Target, a DNA helicase DnaB-like N-terminal domain-containing protein from Enterobacteriaceae: MTTPVWRNDDLEGAVIGAFFLRGADPEVMDLLATLPADIFSVRAYQDIYTGICRQARVSGVIDPVLLCNEMPELAPVITDTGRKTWVKSSLEHYVAALRRNAALRDAEKTLNEALQKLRDAHTCEAAEDALKDA

Starting design, a 66-residue minibinder: LTREDFRFFFRRQLENLDEQVRRFPGIRRFRRYRRLARRFVERYLDDDDIPFAELQRIYQEEFGRR

Modelled complex:
Amino acid sequence: MTTPVWRNDDLEGAVIGAFFLRGADPEVMDLLATLPADIFSVRAYQDIYTGICRQARVSGVIDPVLLCNEMPELAPVITDTGRKTWVKSSLEHYVAALRRNAALRDAEKTLNEALQKLRDAHTCEAAEDALKDA
Amino acid sequence: LTREDFRFFFRRQLENLDEQVRRFPGIRRFRRYRRLARRFVERYLDDDDIPFAELQRIYQEEFGRR
Repeated sequence: MTTPVWRNDDLEGAVIGAFFLRGADPEVMDLLATLPADIFSVRAYQDIYTGICRQARVSGVIDPVLLCNEMPELAPVITDTGRKTWVKSSLEHYVAALRRNAALRDAEKTLNEALQKLRDAHTCEAAEDALKDA
Repeated sequence: LTREDFRFFFRRQLENLDEQVRRFPGIRRFRRYRRLARRFVERYLDDDDIPFAELQRIYQEEFGRR
């Protein structure tokens, strides 16, 4: 994992903590239905978020203590994110920033793959195909 | 997870439940969960004589899934 400008570990942790702070209200449930786990760049946060979604769907709650019991290896991370969250009403703004970062990471990946195909091109046709992928 | 972390998270959740019941008074799940949480505070949360492992076990029984 690199540390490009499209990654902000503190923002990702703040979003996780905000889910714990808000709980499973209707607004949060709508957000969980549309926000994929890969929006997080940190594997631990992806795993925690997946657990949050499962808890919310199955039990109708978001509870960091119960999640620590389910995922004891991640309990220090869950505890740390829960302590850091300060702003309940900004969840949507934080999520928007996170979506932007994920989109930029995806765009960078696509451009790098097209660039590699272009460098490997041996014909005009192969070069044109690589540019279409960009 | 320490006893202090547990008390911190639990009290934060109770504050959130109070707000959720205020914002969404028609959702019975929030009212029921708040009632359970308030009872847990009264009976167990601040009782230092309960070993922490026992407190966690009680919490899991009251609030957890099987």

The site took in three stretches of the target: F20 to P26, V58 to N69, and a helical patch of A75, I78, T79, G82 and R83. It mixed nonpolar side chains such as V65 and L66 with two loop aspartates, D25 and D63, and two arginines, R22 and R83. All structures and binding effects described here were computed, not measured. Each mutant was built from the best design up to that point, called the working design, and compared with it.

The first mutant carried F9->L in binder helix 1 and was expected to be a much stronger binder. The starting design could not be placed on the target with any confidence, whereas the mutant docked with L9 against the target's T79. Leucine is hydrophobic like phenylalanine but smaller, so it may have fitted a space where the rigid ring did not. This mutant became the working design.

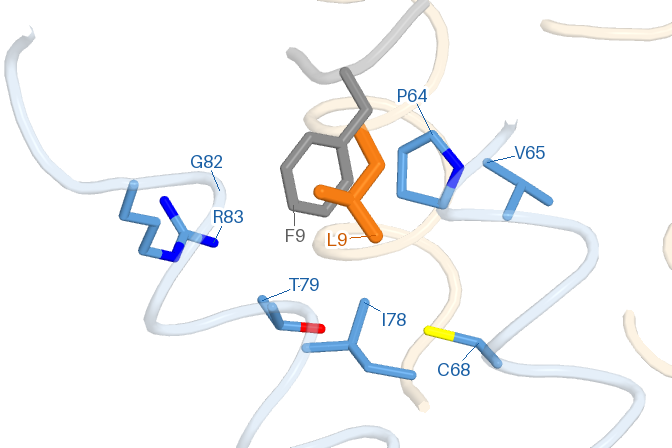
F9->L, with the old side chain in gray, the new one in orange, and target residues including P64, V65 and T79 in blue. Here and below, any dashes link polar atoms that lie close in one sampled model; the text goes by what most predictions agree on, which may be fewer bonds.

Q13->M in helix 1, together with Q56->H and F63->D in helix 3, gave a much weaker predicted binder. In the working design, Q13 had rested on the target's D63, Q56 had hydrogen-bonded to its N69, and F63 had covered its L66. The mutant had no reliable placement and was dropped. An aspartate next to a leucine and near another acid looked unfavorable, but the loss could not be assigned to any one of the three mutations.

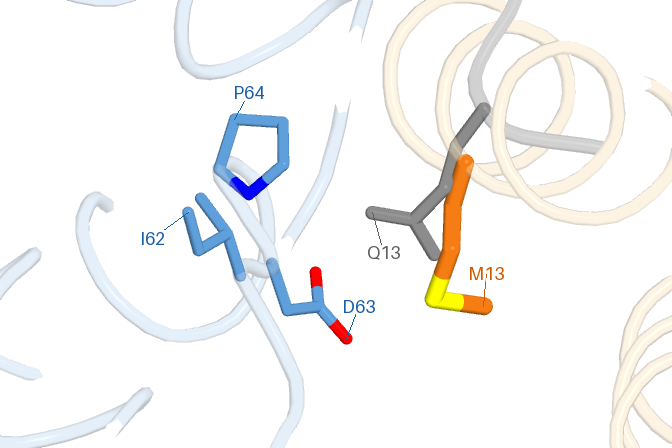
Q13->M, overlaid on the earlier design's pose, with target residues I62, D63 and P64.

A mutant combining L1->M at the N-terminus, R12->Q in helix 1 and F24->H in the following loop was expected to be a stronger binder. Binder L1 had touched the target's C68 and A75, while M1 here touched only C68. Q12 kept the arginine's hydrogen bond to the backbone of target G82 and also nestled against that residue. F24 had lain on target D25 and P26, and H24 stayed on D25, adding a hydrogen bond that a phenyl ring cannot make. Their separate contributions were unresolved, and all three were carried forward.

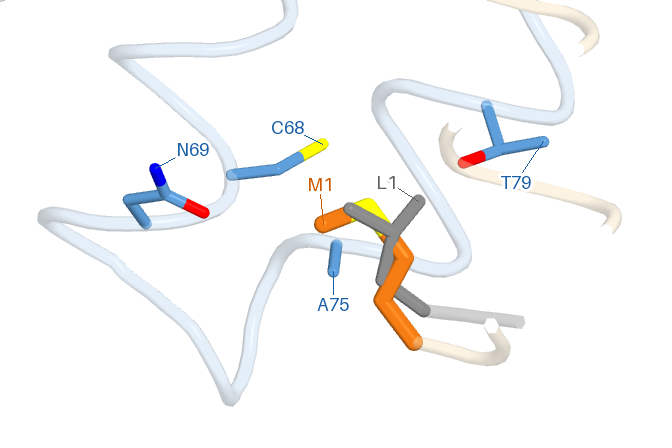
L1->M beside target residues C68, N69, A75 and T79.

With F10->A in helix 1, the prediction was for a much stronger binder. Both side chains only grazed the target's V65, and the new contacts appeared further along the helix. Binder Q13 gained a hydrogen bond to the backbone of target I62, while binder N16 and E19 settled against target F20 and L21, respectively. Removing a bulky ring probably let the helix seat better along the site. A10 joined the working design.

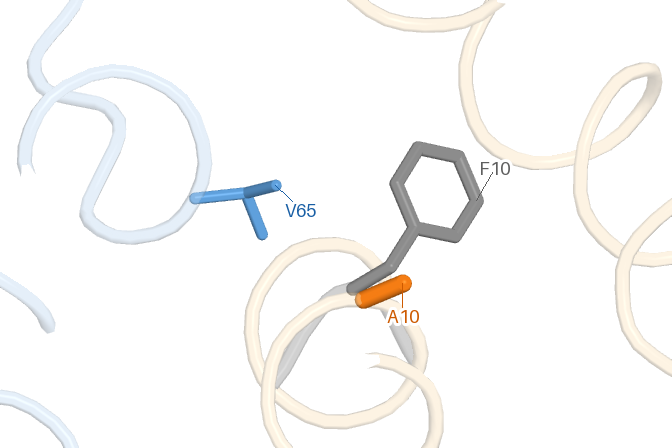
F10->A and the target's V65.

L9->E, in helix 1, was expected to make a much weaker binder. Leucine had sat against target T79, and with glutamate there was no dependable docked structure. The likely cost was taking a charged carboxylate out of water without a partner to compensate. Taken with the phenylalanine result, this suggested that the position needed both nonpolar character and moderate size, and L9 stayed.

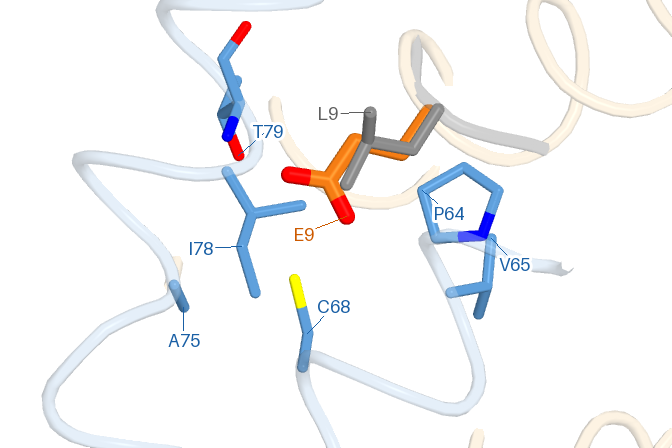
L9->E, superimposed on the earlier design's pose, among target residues P64, V65, I78 and T79.

The loop mutation H24->R produced a far weaker predicted binder and was discarded. Histidine had leaned on the target's D25 and hydrogen-bonded to it, but the arginine mutant could not be positioned confidently. Arginine beside aspartate might look like an easy salt bridge, yet opposite charges also need suitable geometry. The long side chain may simply have lacked room there.

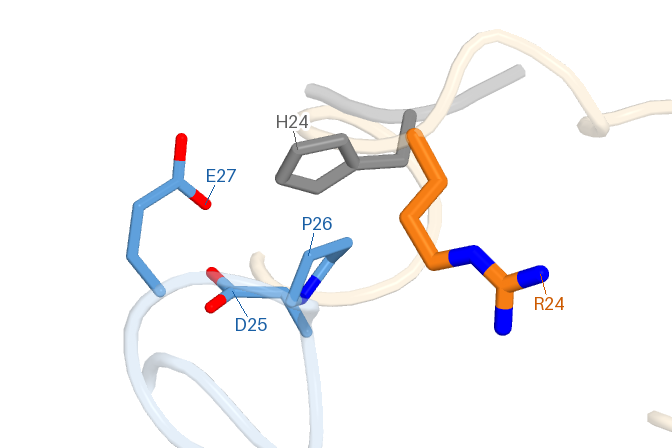
H24->R, laid over the earlier design's pose, with target residues D25, P26 and E27.

After F63->L in helix 3, the design was expected to be a much weaker binder. The phenylalanine had packed against target L66, and the mutant lost any trustworthy binding mode. Leucine preserves hydrophobicity but has less reach and no flat face, so it perhaps covered L66 poorly. The same substitution had helped at binder position 9, which showed how much its effect depended on the surroundings. F63 was retained.

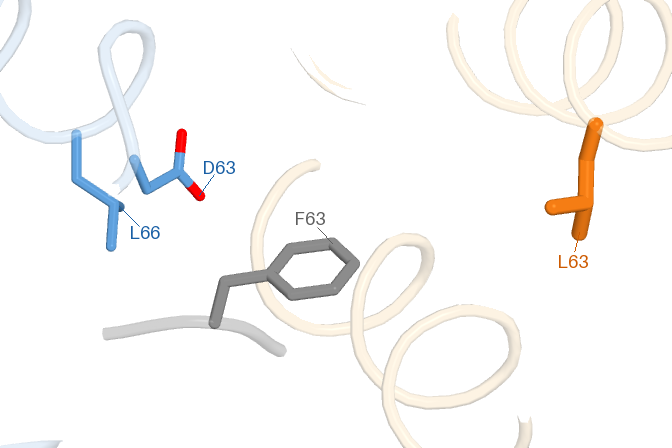
F63->L, overlaid on the earlier design's pose, near the target's D63 and L66.

F63->R, at the same position, left predicted binding about the same. Arginine kept the contact with target L66 and added a salt bridge to target D63. Elsewhere, binder L9 picked up the target's P64, while binder Q60 lost its hydrogen bond to target N69. Arginine and phenylalanine both reach further than leucine and end in flat groups, so reach or shape may have mattered more than hydrophobicity. With no net gain, the working design kept F63.

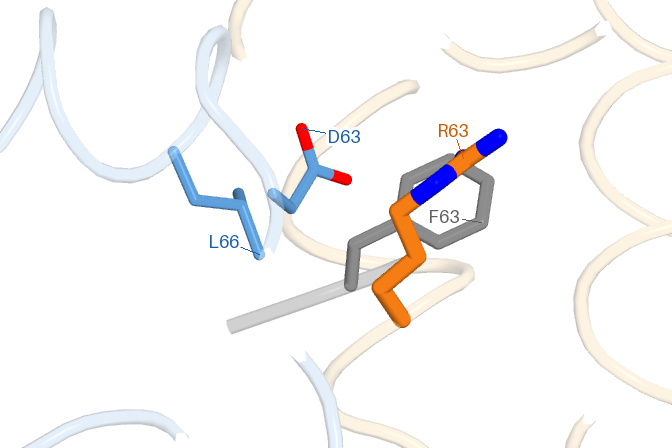
F63->R with target residues D63 and L66.

A much weaker binder was predicted for F8->R in helix 1. The ring had lain across the target's G82 and R83, and no convincing complex emerged once it was replaced. The mutation would have put a positive charge right beside target R83, making repulsion a reasonable explanation. It was not kept.

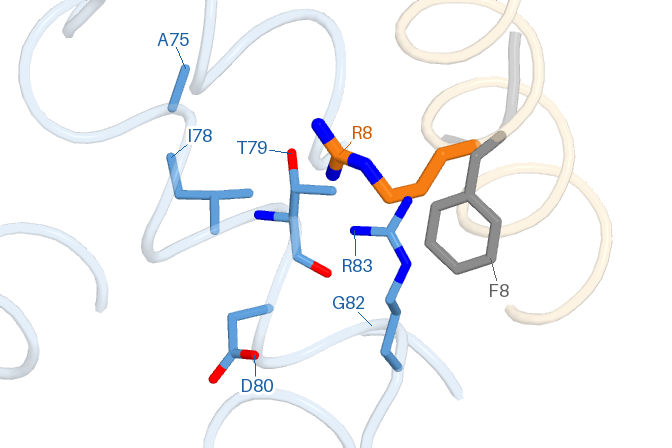
F8->R, superimposed on the earlier design's pose, with target residues including T79, G82 and R83.

The H24->N loop mutant was expected to be neither a stronger nor a weaker binder. Asparagine gave up histidine's hydrogen bond and close packing with target D25, and only brushed D25 and P26. That bond therefore seemed dispensable, and the arginine result looked more like a poor fit of arginine than a need for histidine. H24 remained in place.

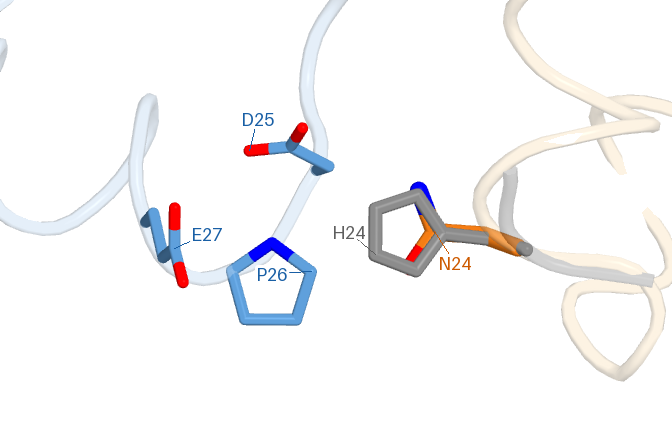
H24->N next to the target's D25, P26 and E27.

Y59->G, in helix 3, gave what was expected to be a weaker binder. Tyrosine had hydrogen-bonded to target D63 while packing against D63, V65 and L66, a good match for a patch that is part acidic and part nonpolar. Glycine kept only a faint contact with target L66, and a new one between binder L9 and target P64 evidently did not compensate. Glycine may also have loosened the helix. The tyrosine was kept.

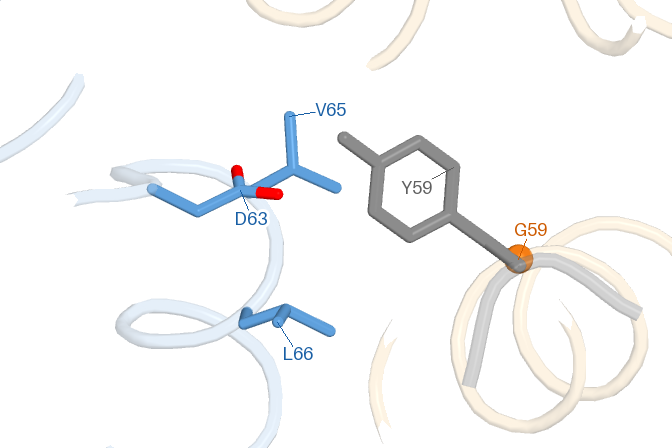
Y59->G facing target residues D63, V65 and L66.

Predicted binding was essentially unchanged by E19->A in helix 1. Glutamate had rested on the target's L21, whereas alanine made no lasting contact. A charged side chain lying against a leucine probably contributed little, even though this contact had appeared along with the gain from F10->A. The mutation was not adopted.

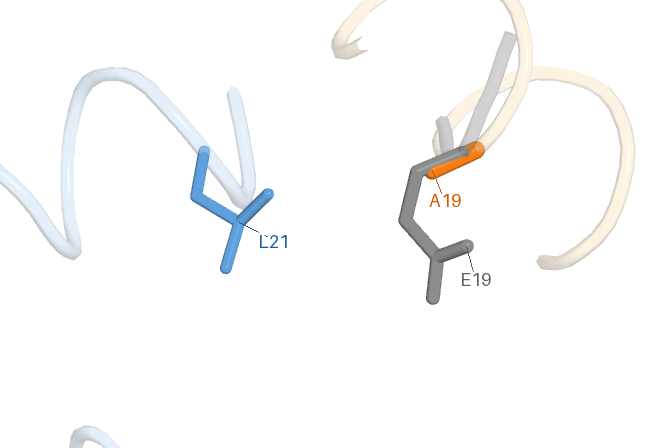
E19->A and the target's L21.

Q60->E in helix 3 was expected to yield an equally strong binder. Both side chains hydrogen-bonded to target N69. An asparagine amide can donate a hydrogen bond to either glutamine or glutamate, which are nearly the same shape, and that likely explained why the added charge was tolerated. The working design stayed with Q60.

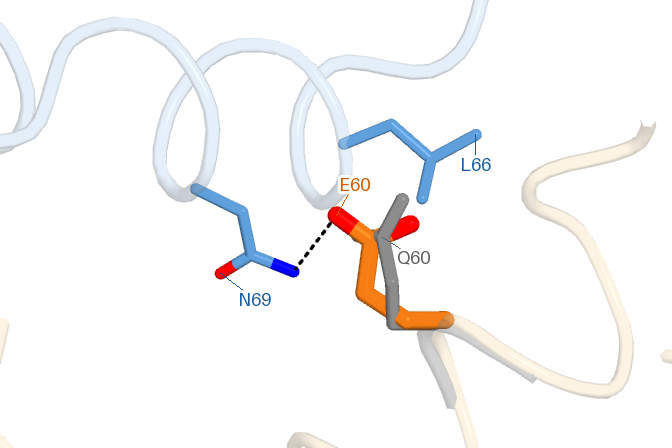
Q60->E alongside target residues L66 and N69.

For Q12->T in helix 1, the computed binding strength hardly moved. In the current working design, Q12 only skimmed target G82 and no longer made the hydrogen bond seen when it was introduced. The shorter threonine had no persistent contact at all. There was apparently little left to lose at this position, and Q12 was left as it was.

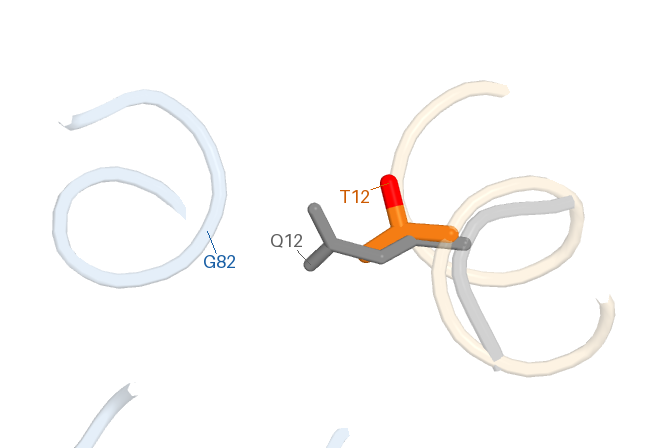
Q12->T near the target's G82.

The helix 2 mutant R29->N was expected to be a far weaker binder. Arginine had hydrogen-bonded to the backbones of target A24 and G60 and lain along G60 and V61, bridging two target loops. With asparagine, the binder had no well-defined position on the target. Asparagine can donate hydrogen bonds too, but it was presumably too short to span both loops, so R29 stayed.

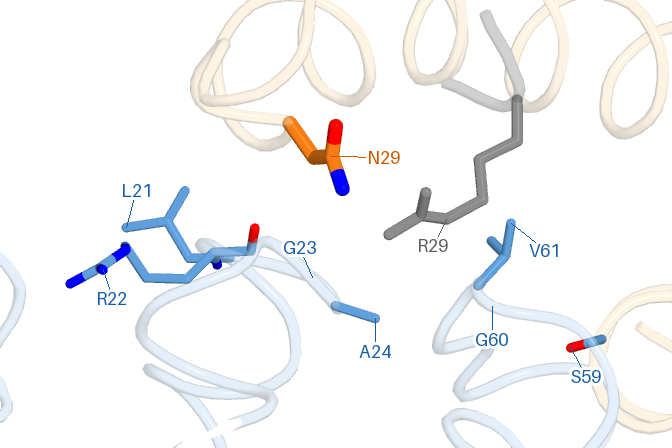
R29->N, laid over the earlier design's pose, with target residues including A24, G60 and V61.

Y33->L, also in helix 2, came out about level with the working design in predicted binding. Tyrosine had packed against target V61 and D63 and hydrogen-bonded to D63, while leucine scarcely reached V61. Meanwhile, binder L9 gained a contact with target P64, binder R66 hydrogen-bonded to the backbone of target V58, and binder M1 lost its contact with target A75. Small adjustments across the interface may have offset the missing ring. Y33 was retained.

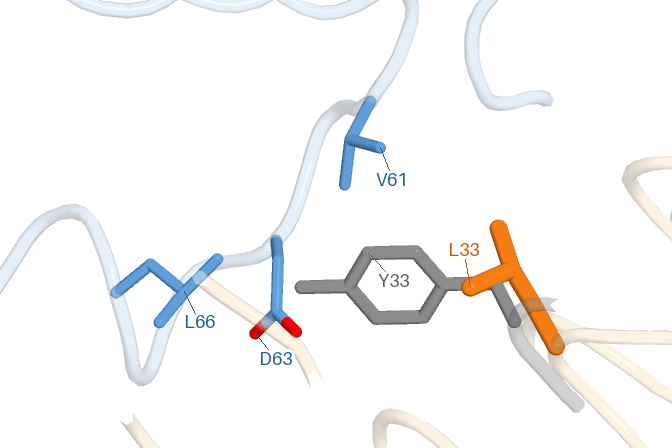
Y33->L with target residues V61, D63 and L66.

With F8->A in helix 1, the design was expected to be a comparable binder, and the working design did not change. Alanine lost the ring's contacts with target G82 and R83. Binder D5 and L9 both came away from target T79, with L9 now resting on target P64 and V65. Because the ring could be removed at little cost, the damage from F8->R most likely came from what arginine introduced, especially its charge.

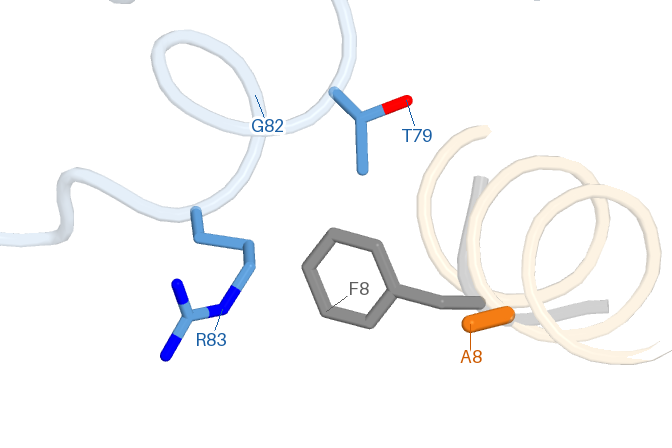
F8->A beside target residues T79, G82 and R83.

The best design overall carried L1->M, F9->L, F10->A, R12->Q and F24->H. It had a confidently modelled interface and was expected to be a much stronger binder than the starting design.

Its sequence was: MTREDFRFLARQQLENLDEQVRRHPGIRRFRRYRRLARRFVERYLDDDDIPFAELQRIYQEEFGRR

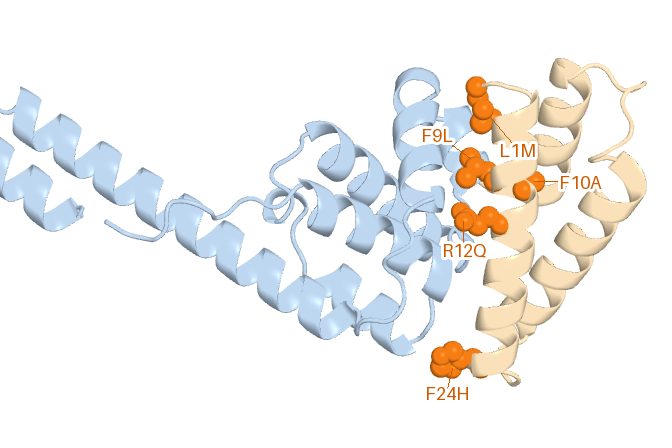
The whole final complex, with the target in pale blue, the binder in pale orange, and the side chains that differ from the start as orange spheres.

Against this target, the predictions favored a binder anchored through all three helices. On helix 1, that meant a medium-sized nonpolar residue at position 9, with leucine against target T79, and a small one at position 10. On helix 2, it meant the long arginine at 29, reaching the backbones of target A24 and G60. On helix 3, it meant tyrosine at 59 for the target's D63, V65 and L66, and a far-reaching side chain at 63, either phenylalanine or arginine, over L66. Binder Q13, N16 and Q20 also hydrogen-bonded to the target backbone in the final model, though none was tested alone.

The predictions were more relaxed elsewhere, tolerating binder A8, T12, A19, N24, L33 and E60 as single mutations. They argued against phenylalanine at 9 or 10, an acid at 9, arginine at 8 or 24, and shortening the anchors to asparagine at 29, glycine at 59 or leucine at 63.